# Nanobody design against chloroplast translation initiation factor IF-1

Target, chloroplastic translation initiation factor IF-1: MTRKNIDLIEMEGVVTQCLSNGMFRVKLENGFLVLAHVSGKIRRNSIRILLGDRVAVELSPYDLHRGRITFRLRPGSKT

Starting nanobody, numbered sequentially along the chain: QVQLQESGGGLVQAGGSLRLSCAAAGRISSNYSIGWFRQAPGKEREFVGTMRLSTGYTYYADSVKGRFIISRDNAKNTVYLQMNSLKPEDTAVYYCAASVYDDDTGETLFYWGQGTQVTVSS

In silico complex, binder last:
Amino acid sequence: MTRKNIDLIEMEGVVTQCLSNGMFRVKLENGFLVLAHVSGKIRRNSIRILLGDRVAVELSPYDLHRGRITFRLRPGSKT
Amino acid sequence: QVQLQESGGGLVQAGGSLRLSCAAAGRISSNYSIGWFRQAPGKEREFVGTMRLSTGYTYYADSVKGRFIISRDNAKNTVYLQMNSLKPEDTAVYYCAASVYDDDTGETLFYWGQGTQVTVSS
Repeated sequence: MTRKNIDLIEMEGVVTQCLSNGMFRVKLENGFLVLAHVSGKIRRNSIRILLGDRVAVELSPYDLHRGRITFRLRPGSKT
Repeated sequence: QVQLQESGGGLVQAGGSLRLSCAAAGRISSNYSIGWFRQAPGKEREFVGTMRLSTGYTYYADSVKGRFIISRDNAKNTVYLQMNSLKPEDTAVYYCAASVYDDDTGETLFYWGQGTQVTVSS
């Protein structure tokens, strides 16, 4: 844990629904569902986010039901 | 556009097996995932599992892991959900869904099937 991430909580999750305009529903490792948009980094690098992909999500400190997808994790990663 | 049609639902006794089918029609690409979802009465729709068609990689919800198997028939553009060791808790409407990445727009498109009922009696 680092104190430098007080404003941004980052969690892993699985994409459980794909919505329009780069929006996704993600089930986090703690069981919560969040509505997340893709980061500019994801869009600039044309990283494909599909149903069932594992992703890293930065949660909004102002609304923990919303977040931003920052990474697509490797297919086949164990949990 | 992709159109999805589920089939294979029905009534089955606990401990039994059932195989669902999801036939996809329309624009097909290698940037494709097919997923299965279910919704029991009074509950929210729940992710069950998915297959990334370009690689064959599968991922399952913990509640079904080891009992449900997703497979495909490339000749028929069909994905299956083999459900084994069924429990009354598996009773739900099962939906297939398709996730398609559009390389031209950079958007992920998502399509739902109509659903098929699975009822597991004890």

All structures and outcomes here come from computation, and none was measured.

## Round 1: T50->I/Y57->N

Both edits fell in the nanobody's CDR2, where T50 rested against the target's G52 and Y57 lay over its P75 and G76. The pair was predicted to be very damaging, and the starting design remained the parent. The variant could not be placed reliably on the target. Isoleucine may have crowded the target's backbone, or asparagine may have been a poor substitute for a ring lying against proline.

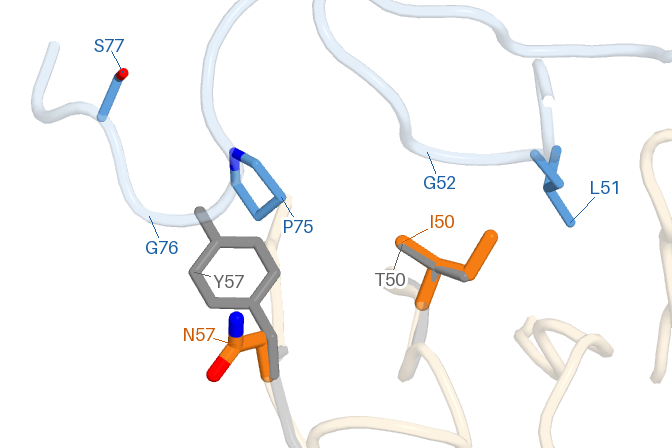
T50->I/Y57->N laid onto the parent's pose near the target's L51, G52, P75 and G76, with old side chains gray, new ones orange and target residues blue. Each close-up shows one of several predicted models, with close polar atoms joined by dashes; the text follows the consensus of the predictions, so the two can differ.

## Round 2: Y101->E/F110->N

Two CDR3 aromatics became polar residues. Y101 had leaned on the target's R48, and F110 had covered its Q17, C18 and L51. The modelled interface deteriorated sharply, so the parent was kept. No dependable binding mode emerged. Glutamate could in principle pair with arginine, but the combined loss of nonpolar surface probably outweighed any such attraction.

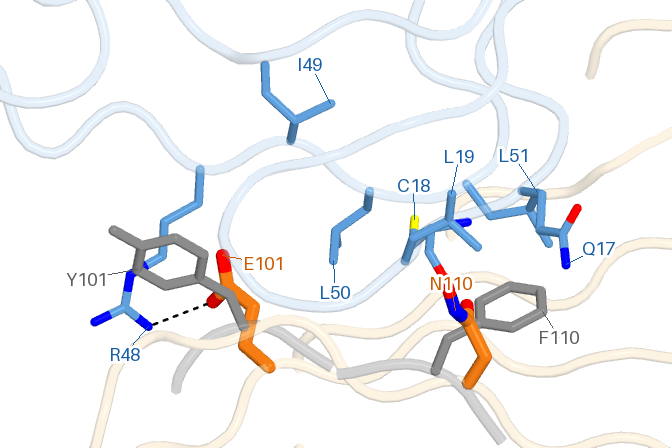
Y101->E/F110->N with the target's Q17, C18, R48 and L51.

## Round 3: Y59->L/E107->W

In CDR2, Y59 touched the target's V14 and R54. In CDR3, E107 formed a salt bridge with the target's R43 and a hydrogen bond to its G22 backbone. Replacing both was expected to reduce affinity greatly, and neither edit was retained. The variant's position was uncertain, leaving open whether the bulky tryptophan or the missing tyrosine was responsible.

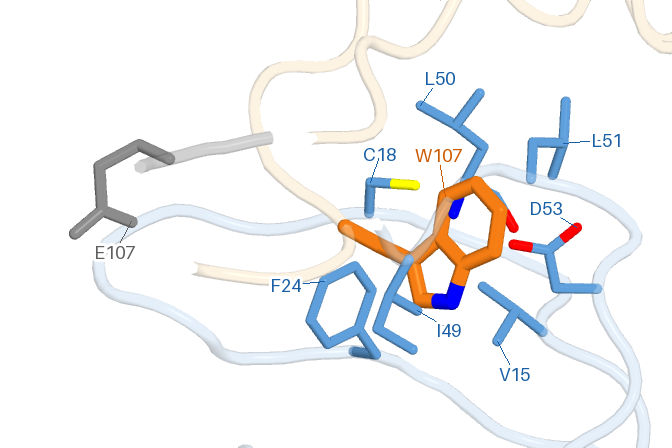
E107->W superimposed on the parent's pose, with the target's C18, F24, I49 and L50.

## Round 4: S33->R/S99->D

Two small serines were exchanged for charged residues. S33 in CDR1 met the target's L50, while S99 in CDR3 met its L50 and L51 and hydrogen-bonded to the L51 backbone. This was expected to hurt badly, and the parent stood. No clear pose was found. Charges pressed against leucines would lose water with little compensation, a plausible cause.

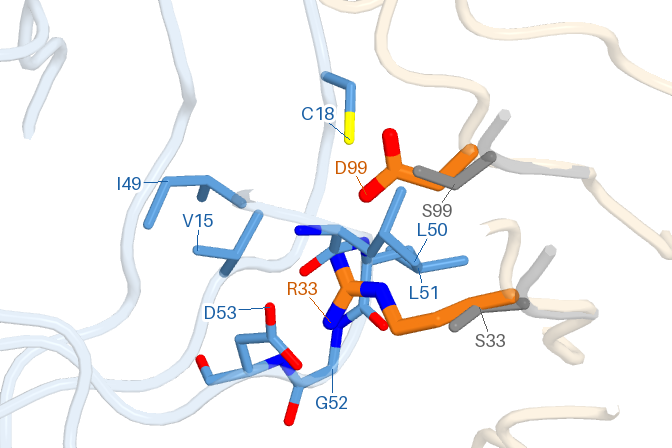
S33->R/S99->D overlaid on the parent's pose around the target's L50 and L51.

## Round 5: E107->T/F110->M

These CDR3 edits replaced the glutamate that engaged the target's R43 and G22, and the phenylalanine over its Q17, C18 and L51. The modelled interface improved greatly, and the variant became the parent.

T107 only grazed the target's G22, and the salt bridge was gone. M110 sat against the target's C18 and L51, while the nanobody's S99 lost touch with L50. Flexible methionine may have fitted this nonpolar patch better than a rigid ring, although the edits were not separated. The salt bridge was evidently dispensable in this combination.

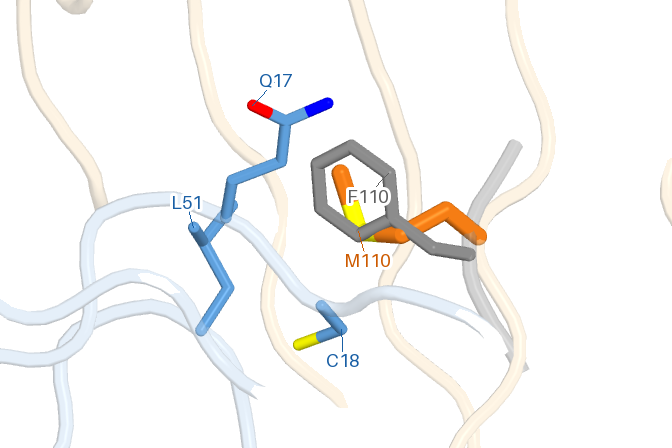
F110->M beside the target's Q17, C18 and L51.

## Round 6: T50->I/Y101->L

In the new parent, the nanobody's T50 contacted the target's L51 and G52, and Y101 still lay against the target's R48. Making both aliphatic was predicted to be highly damaging, and the edits were dropped. The model gave no trustworthy placement. Isoleucine at 50 had now appeared in two unfavorable pairs, hinting at limited room, but leucine at 101 also removed a ring suited to lying along arginine.

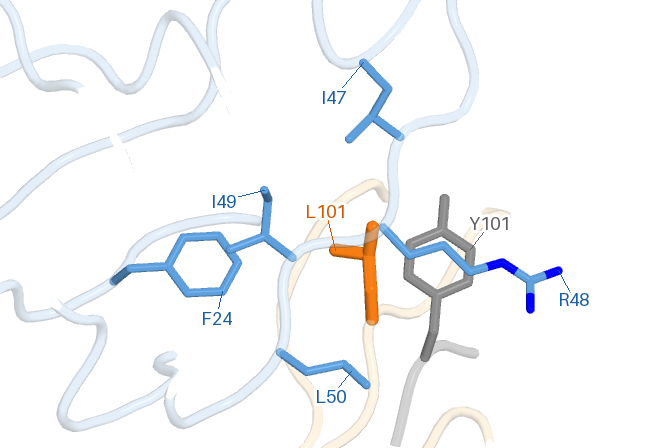
Y101->L laid onto the parent's pose near the target's R48, I49 and L50.

## Round 7: I28->L/N31->Q

Both edits were conservative changes in CDR1. I28 had no consistent contact with the target, and N31 by now only brushed the target's R48 and L50. Together they were expected to enhance affinity, and both were carried forward. L28 stayed clear of the target, and Q31 brushed the same residues as before. The contacts did not explain the gain.

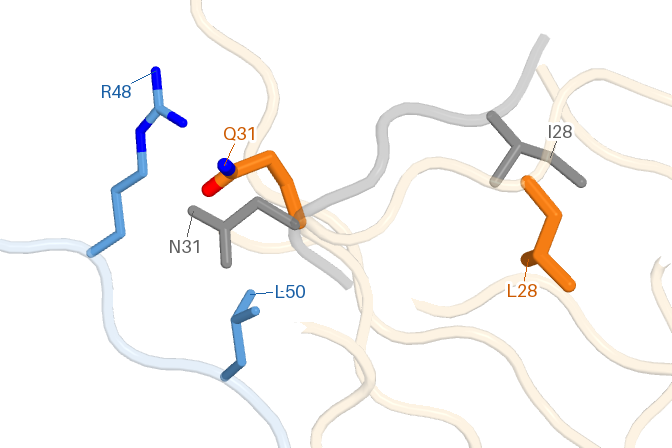
I28->L/N31->Q with the target's R48 and L50.

## Round 8: M110->I

The nanobody's M110, which in this parent rested on the target's C18, was changed alone. The modelled interface deteriorated severely, so methionine stayed. I110 lost the C18 contact and only skimmed the target's L51. Elsewhere, the nanobody's S99 no longer nestled against L51, though Y57 gained contact with the target's G76. Isoleucine is also hydrophobic, but it is shorter and branches near the backbone, so reach and shape probably mattered.

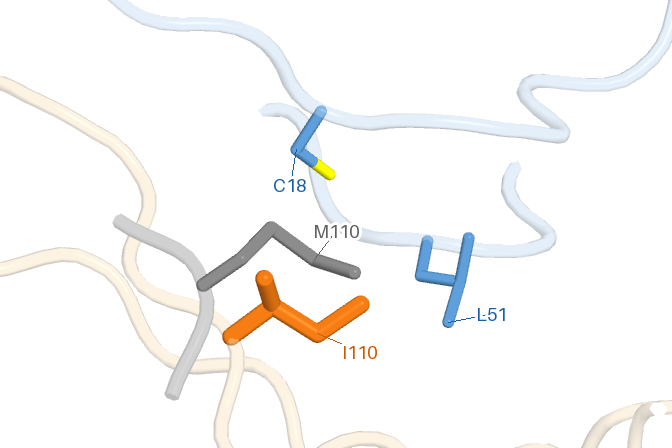
M110->I next to the target's C18 and L51.

## Round 9: T108->S

T108 in CDR3 sat among the target's C18, F24 and L50 and hydrogen-bonded to its I49 backbone. Removing the methyl group was predicted to be tolerated, with no real gain, and the parent was unchanged. S108 kept the hydrogen bond and the contacts with C18 and F24, losing only L50. The methyl therefore seemed to contribute little.

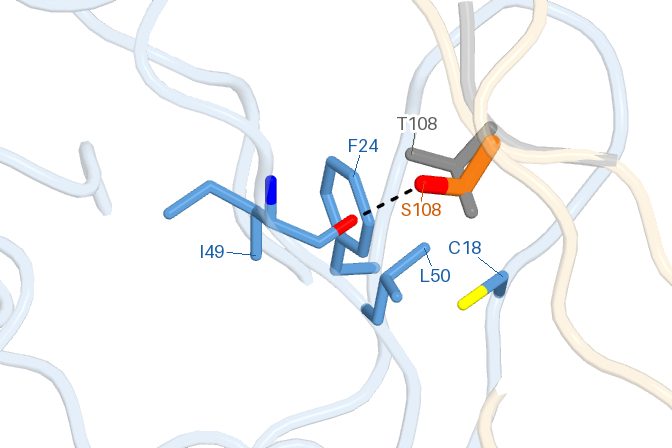
T108->S among the target's C18, F24, I49 and L50.

## Round 10: T50->S

The same trim was made in CDR2, where the nanobody's T50 touched the target's L51 and G52. It was expected to help, and this variant became the parent. S50 remained against L51 but no longer touched G52. Dropping the methyl may have eased a tight fit against the target's backbone, consistent with both unfavorable pairs that contained the larger isoleucine.

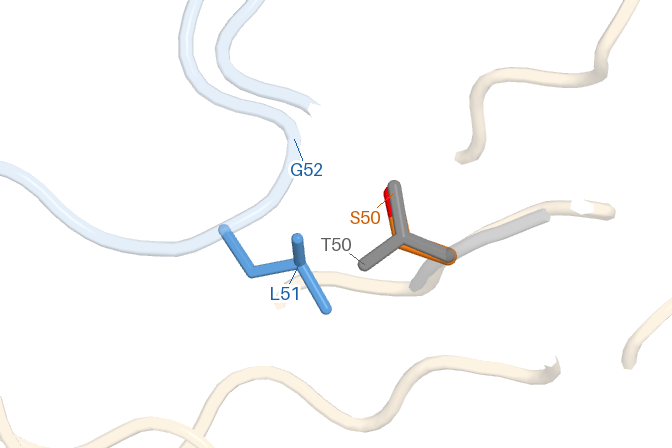
T50->S facing the target's L51 and G52.

## Round 11: M110->I

Isoleucine was tried again at 110, now with serine at 50 and with M110 still resting on the target's C18. A large drop in affinity was predicted, and M110 was retained. I110 made only glancing contact with C18. The same result in a second parent strengthened the inference that this patch needed methionine's long, unbranched side chain.

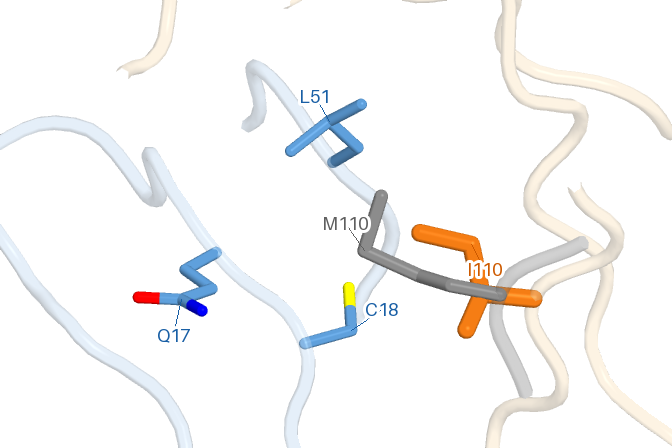
M110->I with the target's Q17, C18 and L51.

## Round 12: S33->M/T58->S

The nanobody's S33 now touched the target's L50 and L51 and hydrogen-bonded to the L51 backbone. T58 in CDR2 had no regular partner on the target. The pair was expected to hurt considerably and was discarded.

M33 contacted the target's L50 and D53 but lost L51 and the hydrogen bond. The backbone of S58 bonded to that of the target's G76 and S77. Framework F47 shifted from the target's T16 and L51 to its V14 and G52, and S50 traded L51 for a hydrogen bond to the G52 backbone. The larger residue at 33 may have pushed the nanobody off L51, a loss the new bonds did not offset.

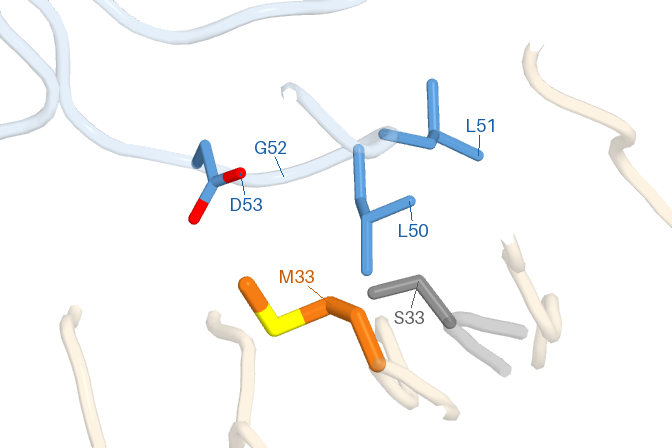
S33->M near the target's L50, L51, G52 and D53.

## Round 13: S99->T/V100->T

In CDR3, S99 touched the target's L51 and hydrogen-bonded to its backbone, while V100 lightly met the target's L50. With threonine at both positions the modelled interface deteriorated, and the parent was kept. T99 preserved serine's interactions and added the target's C18, T100 still skimmed L50, and the nanobody's M110 gained L51. These contacts did not account for the decline, though either edit might have altered the loop's preferred shape.

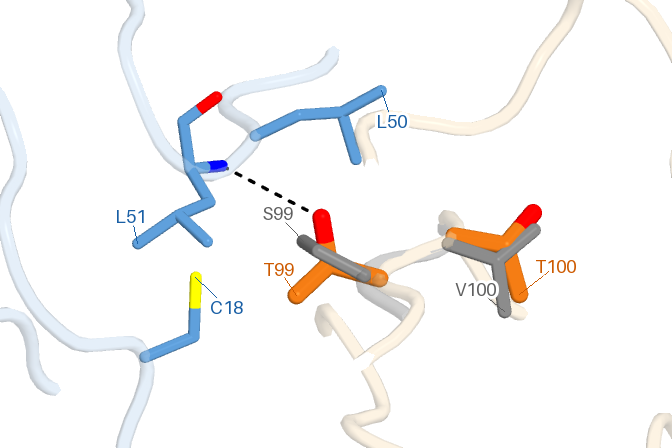
S99->T/V100->T beside the target's C18, L50 and L51.

## Round 14: Y101->H/G106->L

In CDR3, Y101 lay against the target's R48, and G106 was just within reach of its R43. The edits were predicted to be tolerated, leaving the interface about level, and were not adopted. H101 kept the R48 contact, suggesting that another flat ring could fill tyrosine's role. Despite its added bulk, L106 remained marginal to R43.

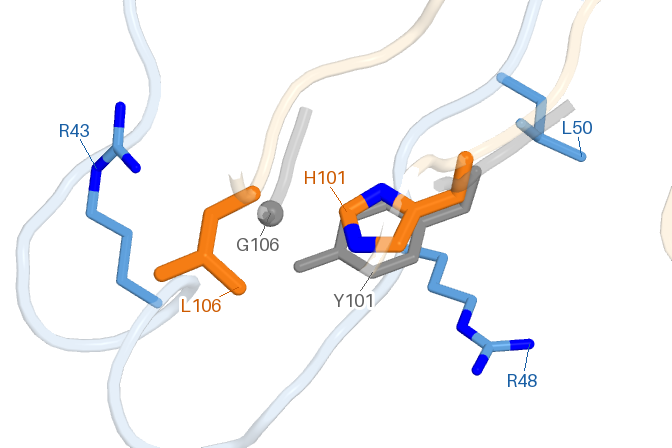
Y101->H/G106->L with the target's R43, R48 and L50.

## Round 15: S99->K/Y101->R

Positive charges replaced the nanobody's S99, which bonded to the target's L51 backbone, and Y101, which flanked the target's R48. The combination was expected to reduce affinity drastically, so the parent stayed. The complex could not be modelled with confidence. Lysine was probably too long and too charged for the space beside L51, and arginine may have repelled R48.

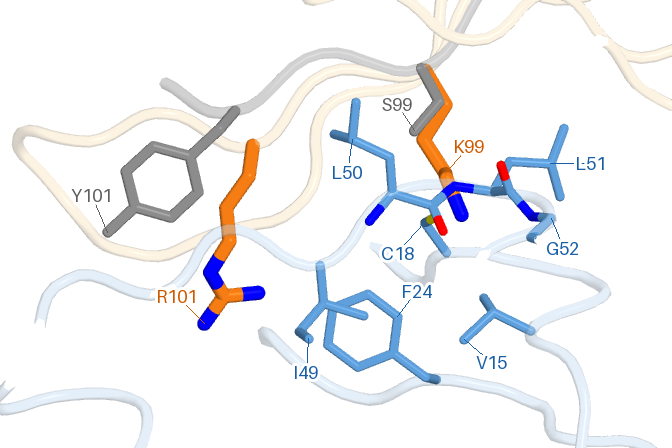
S99->K/Y101->R superimposed on the parent's pose near the target's I49, L50 and L51.

## Round 16: S33->R/Y101->R

Arginine was placed at the nanobody's position 33, where serine met the target's L50 and L51, and at 101, where tyrosine met the target's R48. This was predicted to be severely damaging and was not kept. No reliable arrangement resulted. Crowding at the leucines and repulsion from R48 were both plausible, but each edit had been tested only in pairs.

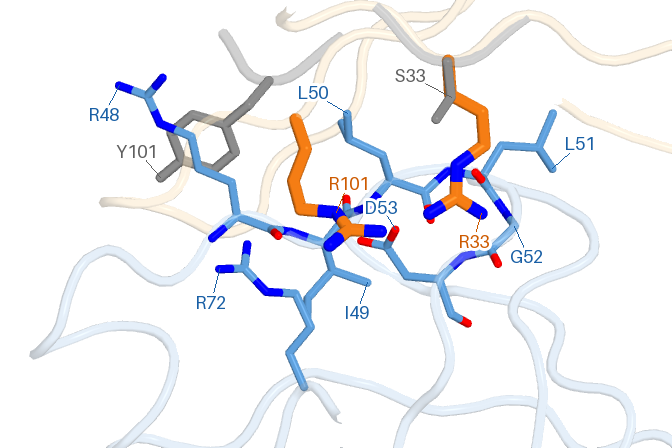
S33->R/Y101->R overlaid on the parent's pose around the target's R48, L50 and L51.

## Round 17: S33->Y/R52->K

The nanobody's S33 touched the target's L50 and L51 and bonded to the L51 backbone. R52 in CDR2 lay against the target's L50 and formed a salt bridge with its D53, close to the like-charged R72. The modelled interface deteriorated steeply, and the parent was retained. The variant had no well-defined pose. Like methionine and arginine, tyrosine may have been too large at 33, though lysine could also have weakened the D53 pairing.

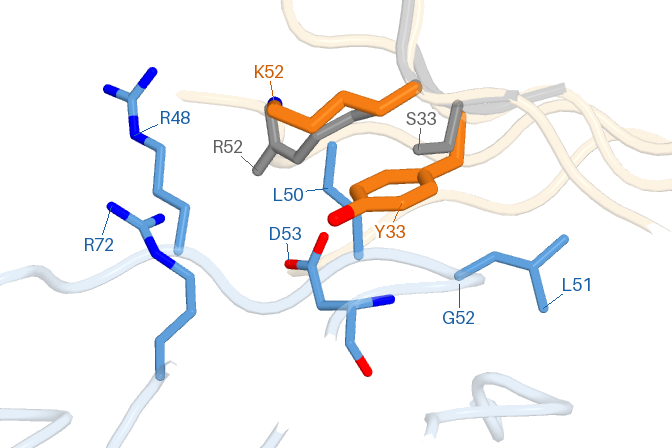
S33->Y/R52->K laid onto the parent's pose near the target's L50, L51, D53 and R72.

## What the predictions favored

The best design came from round 10 and carried I28->L/N31->Q/T50->S/E107->T/F110->M. Its interface was modelled with confidence, and it was expected to bind far better than the starting nanobody.

Final sequence: QVQLQESGGGLVQAGGSLRLSCAAAGRLSSQYSIGWFRQAPGKEREFVGSMRLSTGYTYYADSVKGRFIISRDNAKNTVYLQMNSLKPEDTAVYYCAASVYDDDTGTTLMYWGQGTQVTVSS

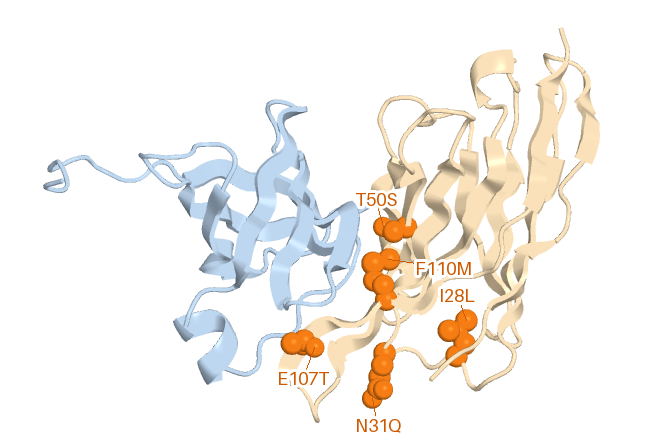
The whole final complex, with the target pale blue, the nanobody pale orange and side chains that differ from the start as orange spheres.

The modelled interface centered on the target's L50 and L51, with C18 alongside. The predictions favored small hydroxyl side chains at nanobody positions 33, 50 and 99, all against L51, with S33 and S99 hydrogen-bonding to its backbone. Framework F37 and F47 supplied nonpolar cover for that leucine. Single edits gave the clearest evidence: serine was preferred to threonine at 50, methionine was strongly preferred to isoleucine at 110 against the target's C18, and either threonine or serine at 108 could bond to the target's I49 backbone.

Around this center, the favored design had a ring at 101 and the acidic D103 against the target's R48, and R52 paired with the target's D53. Its Y57 covered the target's P75 and G76, and Y59 met the target's V14. The individual value of these contacts was not isolated, while the salt bridge from position 107 to the target's R43 was not required.

The predictions argued against isoleucine at 110 and, on the evidence of paired edits, against bulky or charged residues at 33 and 99, a larger residue at 50, and loss of the ring at 101. Extra contacts alone did not signal improvement, and a close fit around the target's L51 and C18 appeared to matter more.